The target was a PTS EIIA type-2 domain-containing protein from Enterobacterales, and the sequence used may cover just one domain of it. The site comprised two stretches rich in loops, one of them strongly acidic, and an adjoining, largely hydrophobic helical face. The binder was an antibody Fv.

Target sequence: MQLNSLLDARLLHLHQAPLQRDVLFRQIAGQLLSEELVTESYADALIAREQDHPTAMPLETMGVAIPHVDIEHIRQPKLVVVTCPEGIEFYQAEDPELTMRVQVIFFLLLNEKDAHLEFLMKLISLFQKTDEMNQLLSSASREAVMQLLANNLA

Starting Fv: VH: QVQLVESGPEMRKPGESLKISCKTSGYISEYASIAWVRQLPGKGLQWMGIIRLRYGVARYHPSVQGHVTMSTDSSLTTAYLQWSSLKASDTGIYYCARGVFVLLFSGGTNSWGQGTLVTVSS VL: DIQLTQSPDSLAVSLGERATINCKSSQSDPSDLLARLRNAWYQHKSGQPPKLLFFWGSMRASGVSDRFSGSGSGTDFTLTIDNLQAEDVALYYCQHIFSWLRNFGQGTKLEIK

In silico complex, binder last:
Amino acid sequence: MQLNSLLDARLLHLHQAPLQRDVLFRQIAGQLLSEELVTESYADALIAREQDHPTAMPLETMGVAIPHVDIEHIRQPKLVVVTCPEGIEFYQAEDPELTMRVQVIFFLLLNEKDAHLEFLMKLISLFQKTDEMNQLLSSASREAVMQLLANNLA
Amino acid sequence: QVQLVESGPEMRKPGESLKISCKTSGYISEYASIAWVRQLPGKGLQWMGIIRLRYGVARYHPSVQGHVTMSTDSSLTTAYLQWSSLKASDTGIYYCARGVFVLLFSGGTNSWGQGTLVTVSS
Amino acid sequence: DIQLTQSPDSLAVSLGERATINCKSSQSDPSDLLARLRNAWYQHKSGQPPKLLFFWGSMRASGVSDRFSGSGSGTDFTLTIDNLQAEDVALYYCQHIFSWLRNFGQGTKLEIK
């Protein structure tokens, strides 16, 4: 099992100031490219895919999004987590004509279509745990967030 | 825990108007939605549409688009399903439910109203 | 428009045996990573509102017996009830969540043989 290899403290961006969605996407993509985790095509693919198939979902106390791309843009499987208490505007997965504010963003770097199903199921399980999600959003400690993610996802 | 309480049974004649209600209690997220699902005599469950309480935005299944209207009250605690002109074929049981997609994130609860029997006959 | 076809339309199964209900959608959204997870199962007993059994693939709803299991991929998914009990007599519906459209299958009637 390689679920813990998806977690990396360098890929946690806690209490980010609000930005426009695509500005954030390009900043994250720049980091991922510099660390050789994605291809040069990743940034444009990410923006296009979120535009065509939005991923924002309302939870009980916050909004989340799970932006991702096809496997051809991914060099190494990883999870990037961004928290932004004020929220960033996304279009809704269930109704792409509506927007919502998203406070926790999970960038999914998946390199195989079916190999990460267990991880996706654990992530969706975490979304149902309101206290855990509130703790994730409120925490400014990388160590605390890494432990929370490891306990729920690894 | 969210509870959904629907208005009571209704009898009407074809051509008459009707407005039924679904009142929510307990904590309601700002993203809460209410779906309407009906069961006509001898038929299975039919999803009719969904309304987002805070936004007031409704989406309708094509089979009922233009025939029914979904709305909310100003306090965002009650969803309504309304006909301006009922047909005999509208006879059935009407359920409100907290939207299925949202329910996947609220602790796994699937909250449904008790059902409203609507009878339309001459 | 996405259509859901359940099979069989009805079945009778002896107490303590396994019941299997299949659902097939006319298509999935091939561009959606979560397409495998955009389905749900419901139990509907006369005189009661529907009860959610499974959602997001094989996620079990609160209060649902472990005798029930859900599985599937893309356009095909299955509900299985092991060790069938008299209380399991009901109509069963699959549902596919495609954007805001949440169509139900036609239903499957489960009876004790």

Residues are numbered sequentially along each chain, not by an antibody scheme. HC and LC mark the binder's heavy and light chains, and unprefixed residues belong to the target. All structures were computed, and the effect of each substitution was inferred from the modelled interface, not measured. Each design was built on and compared with the reference, the best sequence up to that point, initially the starting Fv.

HC R59L, in CDR-H2, was predicted to impair binding severely. The arginine had formed salt bridges with D95 and E97 in the target's acidic loop, whereas leucine only grazed E94 and D95. Packing of HC V57 on L98 was also lost. A shorter, uncharged side chain cannot pair with these carboxylates, which probably explains the cost. The reference was unchanged.

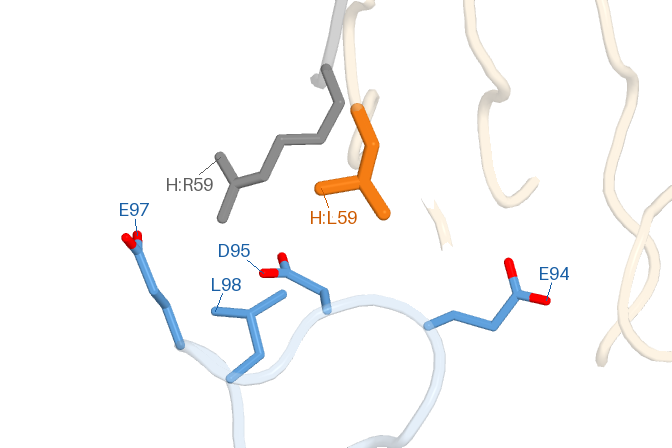
HC R59L near target E94, D95, E97 and L98, with the old side chain in gray, the new one in orange and target residues in blue. These views use one predicted model apiece and draw its polar contacts as dashes; the text goes by what most predictions agree on, which may be fewer bonds.

LC R102Y, in CDR-L3, was predicted to improve binding and became the reference. A salt bridge to E94 gave way to a hydrogen bond with the same residue, while HC V57 left L98 and LC W100 lost its backbone hydrogen bond to E94. These contacts alone did not explain the gain, although a rigid ring bearing a hydroxyl donor may fit beside E94 better than a flexible arginine.

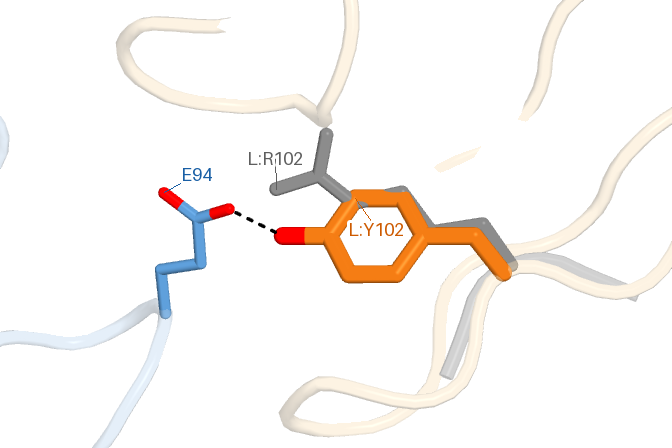
LC R102Y beside target E94.

Binding was predicted to weaken with LC L34K, in CDR-L1, which was not kept. Leucine had packed on T55, M57 and I66, but lysine made only marginal contact with H53 and P54. Nearby, LC S31 lost its backbone hydrogen bond to R49, and LC L33 no longer packed on H68. The mostly nonpolar patch probably accommodated a charge poorly, disturbing the surrounding loop.

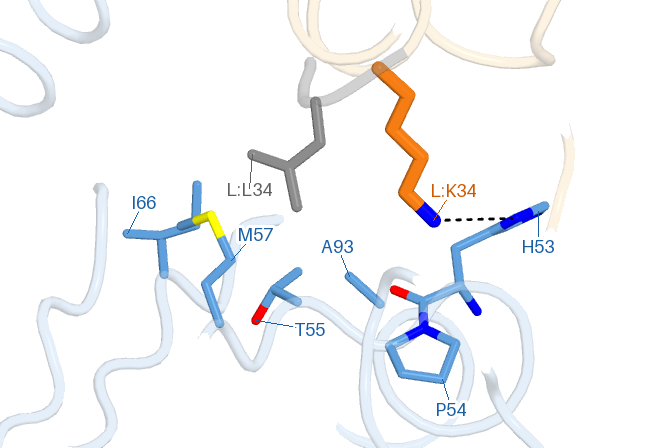
LC L34K with target H53, P54, T55, M57, I66 and A93.

The framework substitution LC F55M left predicted binding essentially unchanged and was not adopted. Phenylalanine had rested on Q128, which methionine scarcely reached, and HC R52 gained packing on E94 elsewhere. The ring's contact with this polar helix residue appeared dispensable.

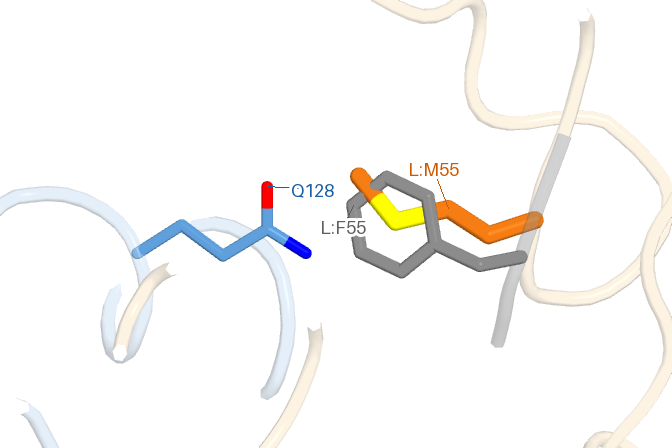
LC F55M next to target Q128.

HC R59W was predicted to impair binding greatly and was discarded. The reference had salt bridges from this position to D95 and E97, but the variant could not be placed reliably on the target, so its contacts were unknown. With both leucine and tryptophan faring badly, loss of the positive charge was the simplest shared explanation.

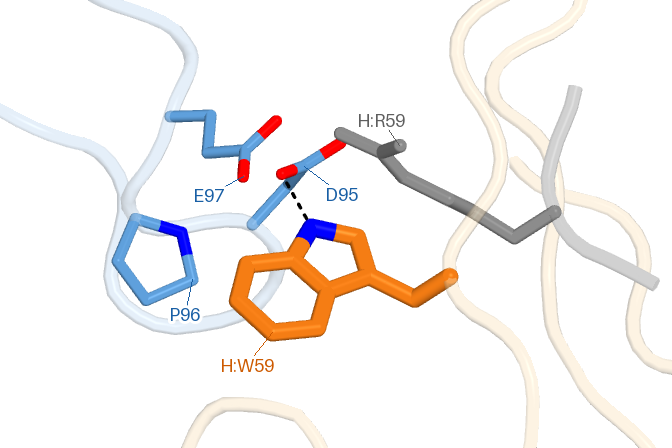
HC R59W with target D95, P96 and E97.

For HC S106W, in CDR-H3, the prediction was impaired binding, and the reference stood. Serine had lain just within reach of E60 and Q128. Tryptophan found no consistent target contact, and HC Y31 lost its hydrogen bond to the R101 backbone. The bulky ring may have shifted the loop or the Fv's position while adding no packing of its own.

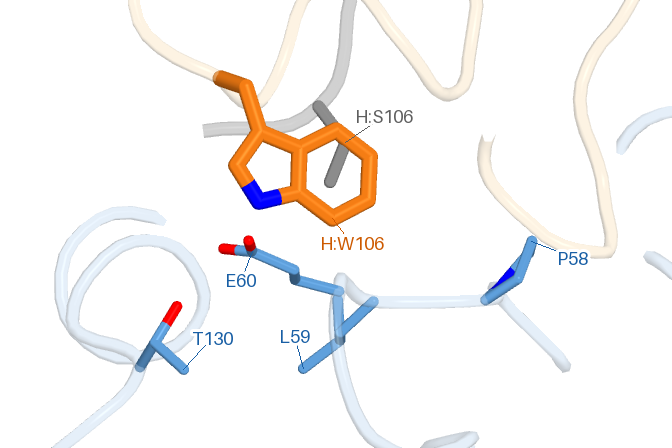
HC S106W with target P58, L59, E60 and T130.

HC Y31F, in CDR-H1, was predicted to impair binding and was not retained. Phenylalanine still packed on P58 and M100 but lacked the hydroxyl for tyrosine's hydrogen bond to the R101 backbone. The bond from HC Y55 to the T99 backbone also disappeared, as did packing of LC L33 on L120. The hydroxyl therefore seemed to help align the heavy chain with this target strand.

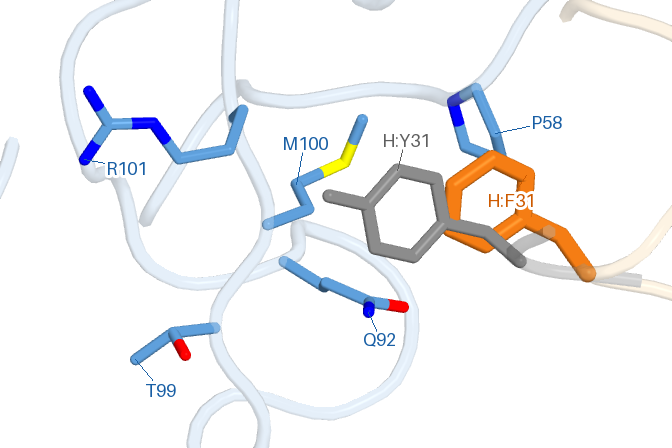
HC Y31F with target P58, Q92, T99, M100 and R101.

An improvement in binding was predicted for HC V100G, in CDR-H3, which joined LC R102Y in the reference. Valine had packed on P58, whereas glycine only skirted E94. However, the adjacent HC F101 gained packing on P58 and A93, and HC R52 on E94. Removing the branched side chain may have given the loop room and flexibility to seat its phenylalanine more closely.

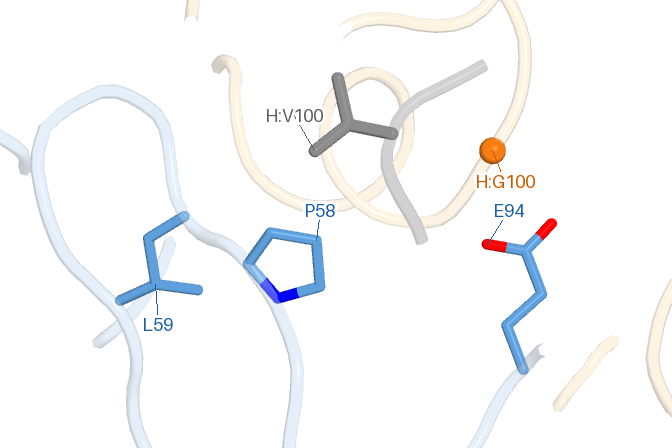
HC V100G with target P58, L59 and E94.

LC S31Y, in CDR-L1, had no appreciable effect on predicted binding and was set aside. The backbone hydrogen bond to R49 persisted, while a hydrogen bond to H53 was replaced by packing on it. Elsewhere, HC F105 gained contact with Q128, LC L33 with L110 and LC L34 with I124. Against this, LC L33 left H116, and hydrogen bonds from HC Y31 to R101 and from HC L104 to Q128 were lost. The changes apparently offset one another.

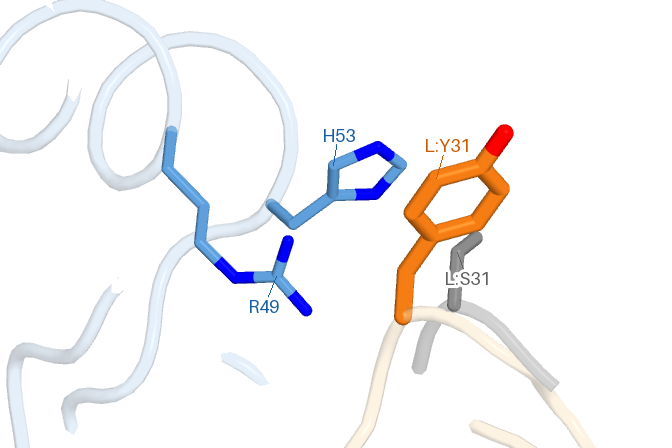
LC S31Y beside target R49 and H53.

HC R52Y, in CDR-H2, was predicted to improve binding and was carried into the reference. Arginine had packed on E94 and L98 and formed a salt bridge with E94. Tyrosine kept that packing and hydrogen-bonded to E94 instead. LC W100 gained packing on D95, although the backbone hydrogen bonds of HC F101 to E94 and HC L104 to Q128 were lost. A ring with a polar tip plausibly suited a spot bordered by both a leucine and a carboxylate.

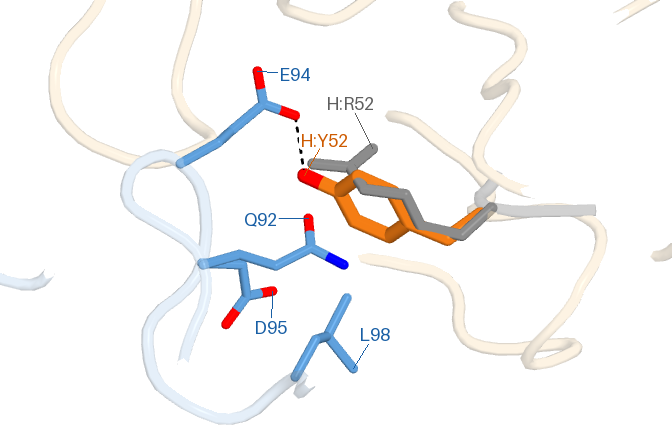
HC R52Y with target Q92, E94, D95 and L98.

At the same position, HC Y52E was predicted to impair binding sharply, so tyrosine stayed. Glutamate still packed on L98 but lost both the packing and the hydrogen bond with E94. HC Y55 also lost its hydrogen bonds to Q92 and the T99 backbone. Unlike arginine or tyrosine, a charged glutamate offers E94 no donor and was probably repelled by the acidic loop.

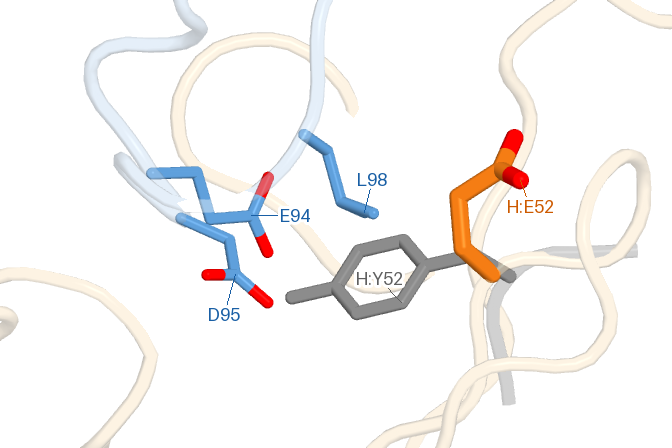
HC Y52E with target E94, D95 and L98.

Predicted binding was about the same with HC I50L, in CDR-H2, and the reference was retained. Both isomers lay at the margin of E94. HC Y52 gained packing on D95, and HC F101 recovered its backbone hydrogen bond to E94, but neither brought a net benefit from this conservative exchange.

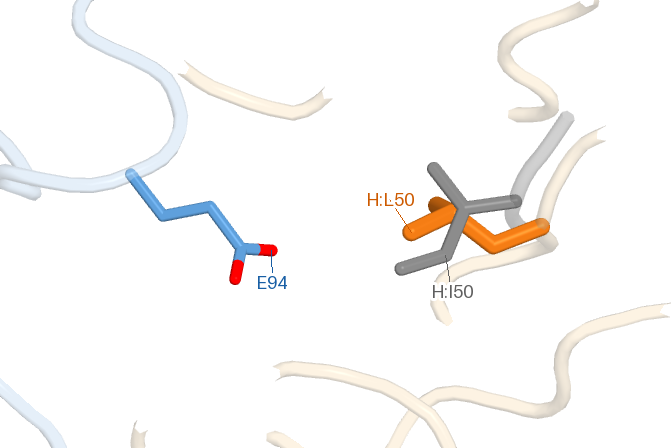
HC I50L near target E94.

LC L37V, in CDR-L1, was predicted to be neutral and was not taken forward. Leucine had spanned L117, L120 and M121 on the helical face. The shorter valine reached only L117, and LC L34 lost contact with I66. This part of the interface evidently tolerated a smaller hydrophobic residue.

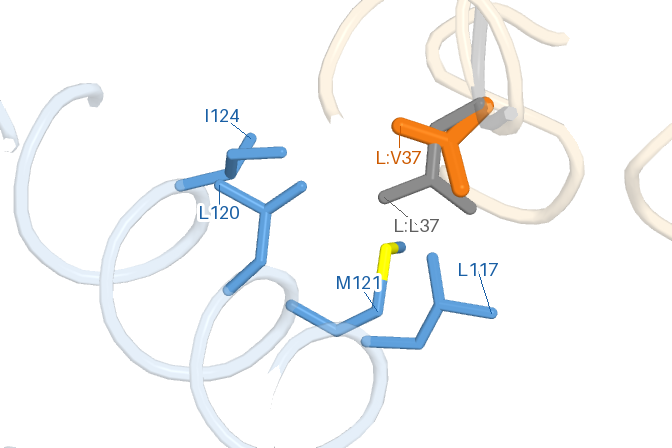
LC L37V with target L117, L120, M121 and I124.

HC R98Y, in CDR-H3, made little difference to predicted binding and did not replace the reference. A salt bridge with E60 was lost, and tyrosine formed no persistent target contact. That ion pair thus appeared to contribute much less than those of HC R59.

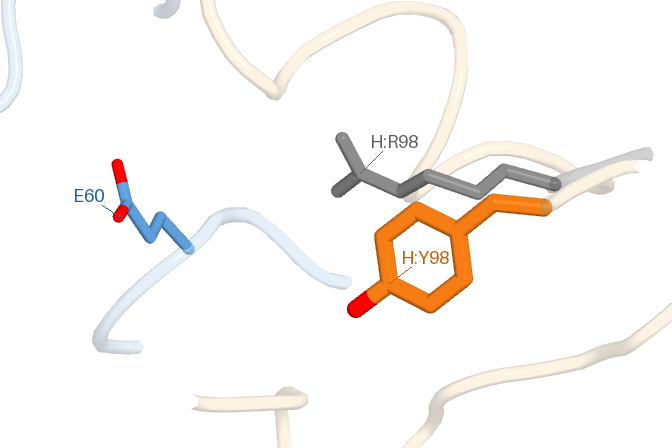
HC R98Y near target E60.

HC F105G, also in CDR-H3, was predicted to leave binding largely unaffected and was not adopted. Phenylalanine had packed on M57, L59, I124 and F127, whereas glycine only brushed Q128. HC F101 and HC V102 left P58, but HC V102 gained packing on M57 and a backbone hydrogen bond to Q128, and HC L103 packed on L59. The loop seemed to compensate by moving other hydrophobic residues onto the vacated surface.

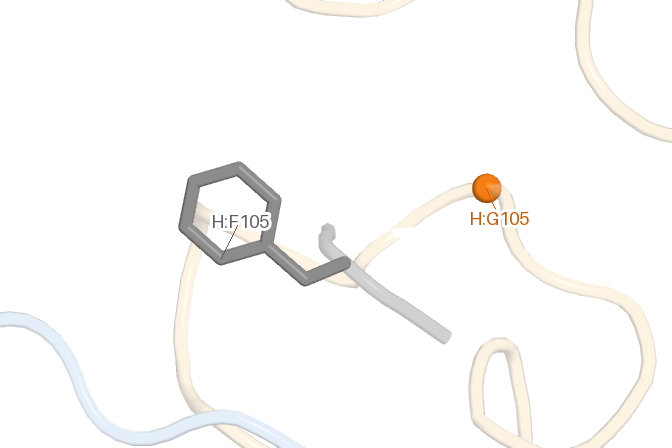
HC F105G, with the old binder laid onto the new pose and no target residue close enough to be drawn.

The best design overall was HC R52Y + HC V100G + LC R102Y. It was predicted to improve binding greatly over the starting Fv, and its interface was modelled with confidence.

Final Fv: VH: QVQLVESGPEMRKPGESLKISCKTSGYISEYASIAWVRQLPGKGLQWMGIIYLRYGVARYHPSVQGHVTMSTDSSLTTAYLQWSSLKASDTGIYYCARGGFVLLFSGGTNSWGQGTLVTVSS VL: DIQLTQSPDSLAVSLGERATINCKSSQSDPSDLLARLRNAWYQHKSGQPPKLLFFWGSMRASGVSDRFSGSGSGTDFTLTIDNLQAEDVALYYCQHIFSWLYNFGQGTKLEIK

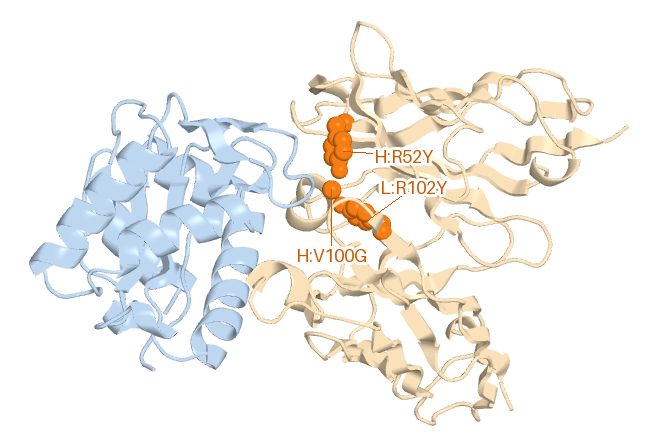
The whole final complex, with the target in pale blue, the binder in pale orange and side chains that differ from the start as orange spheres.

Overall, the predictions favored a binder that met the acidic loop with residues matched to each position: arginine at HC 59 for D95 and E97, and tyrosines at HC 52 and LC 102 to pack on and hydrogen-bond to E94. Along the neighboring strand, they favored tyrosine at HC 31, covering P58 and M100 while bonding to the R101 backbone. HC Y55 also bonded to Q92 and T99 but was never varied. Glycine was preferred at HC 100, next to the packing of HC F101 on M57, P58 and A93, as was leucine at LC 34, against M57, I66 and L120.

The helical face was covered by nonpolar residues, including LC L33, LC L37, LC W56, LC M59 and HC F105. The substitutions tried at LC 37 and HC 105 were tolerated individually, as were those at LC 31, LC 55, HC 50 and HC 98. The predictions argued most strongly against a hydrophobic replacement for HC R59 or a negative charge at HC 52. They also disfavored lysine at LC 34, loss of the hydroxyl at HC 31 and the bulk of tryptophan at HC 106.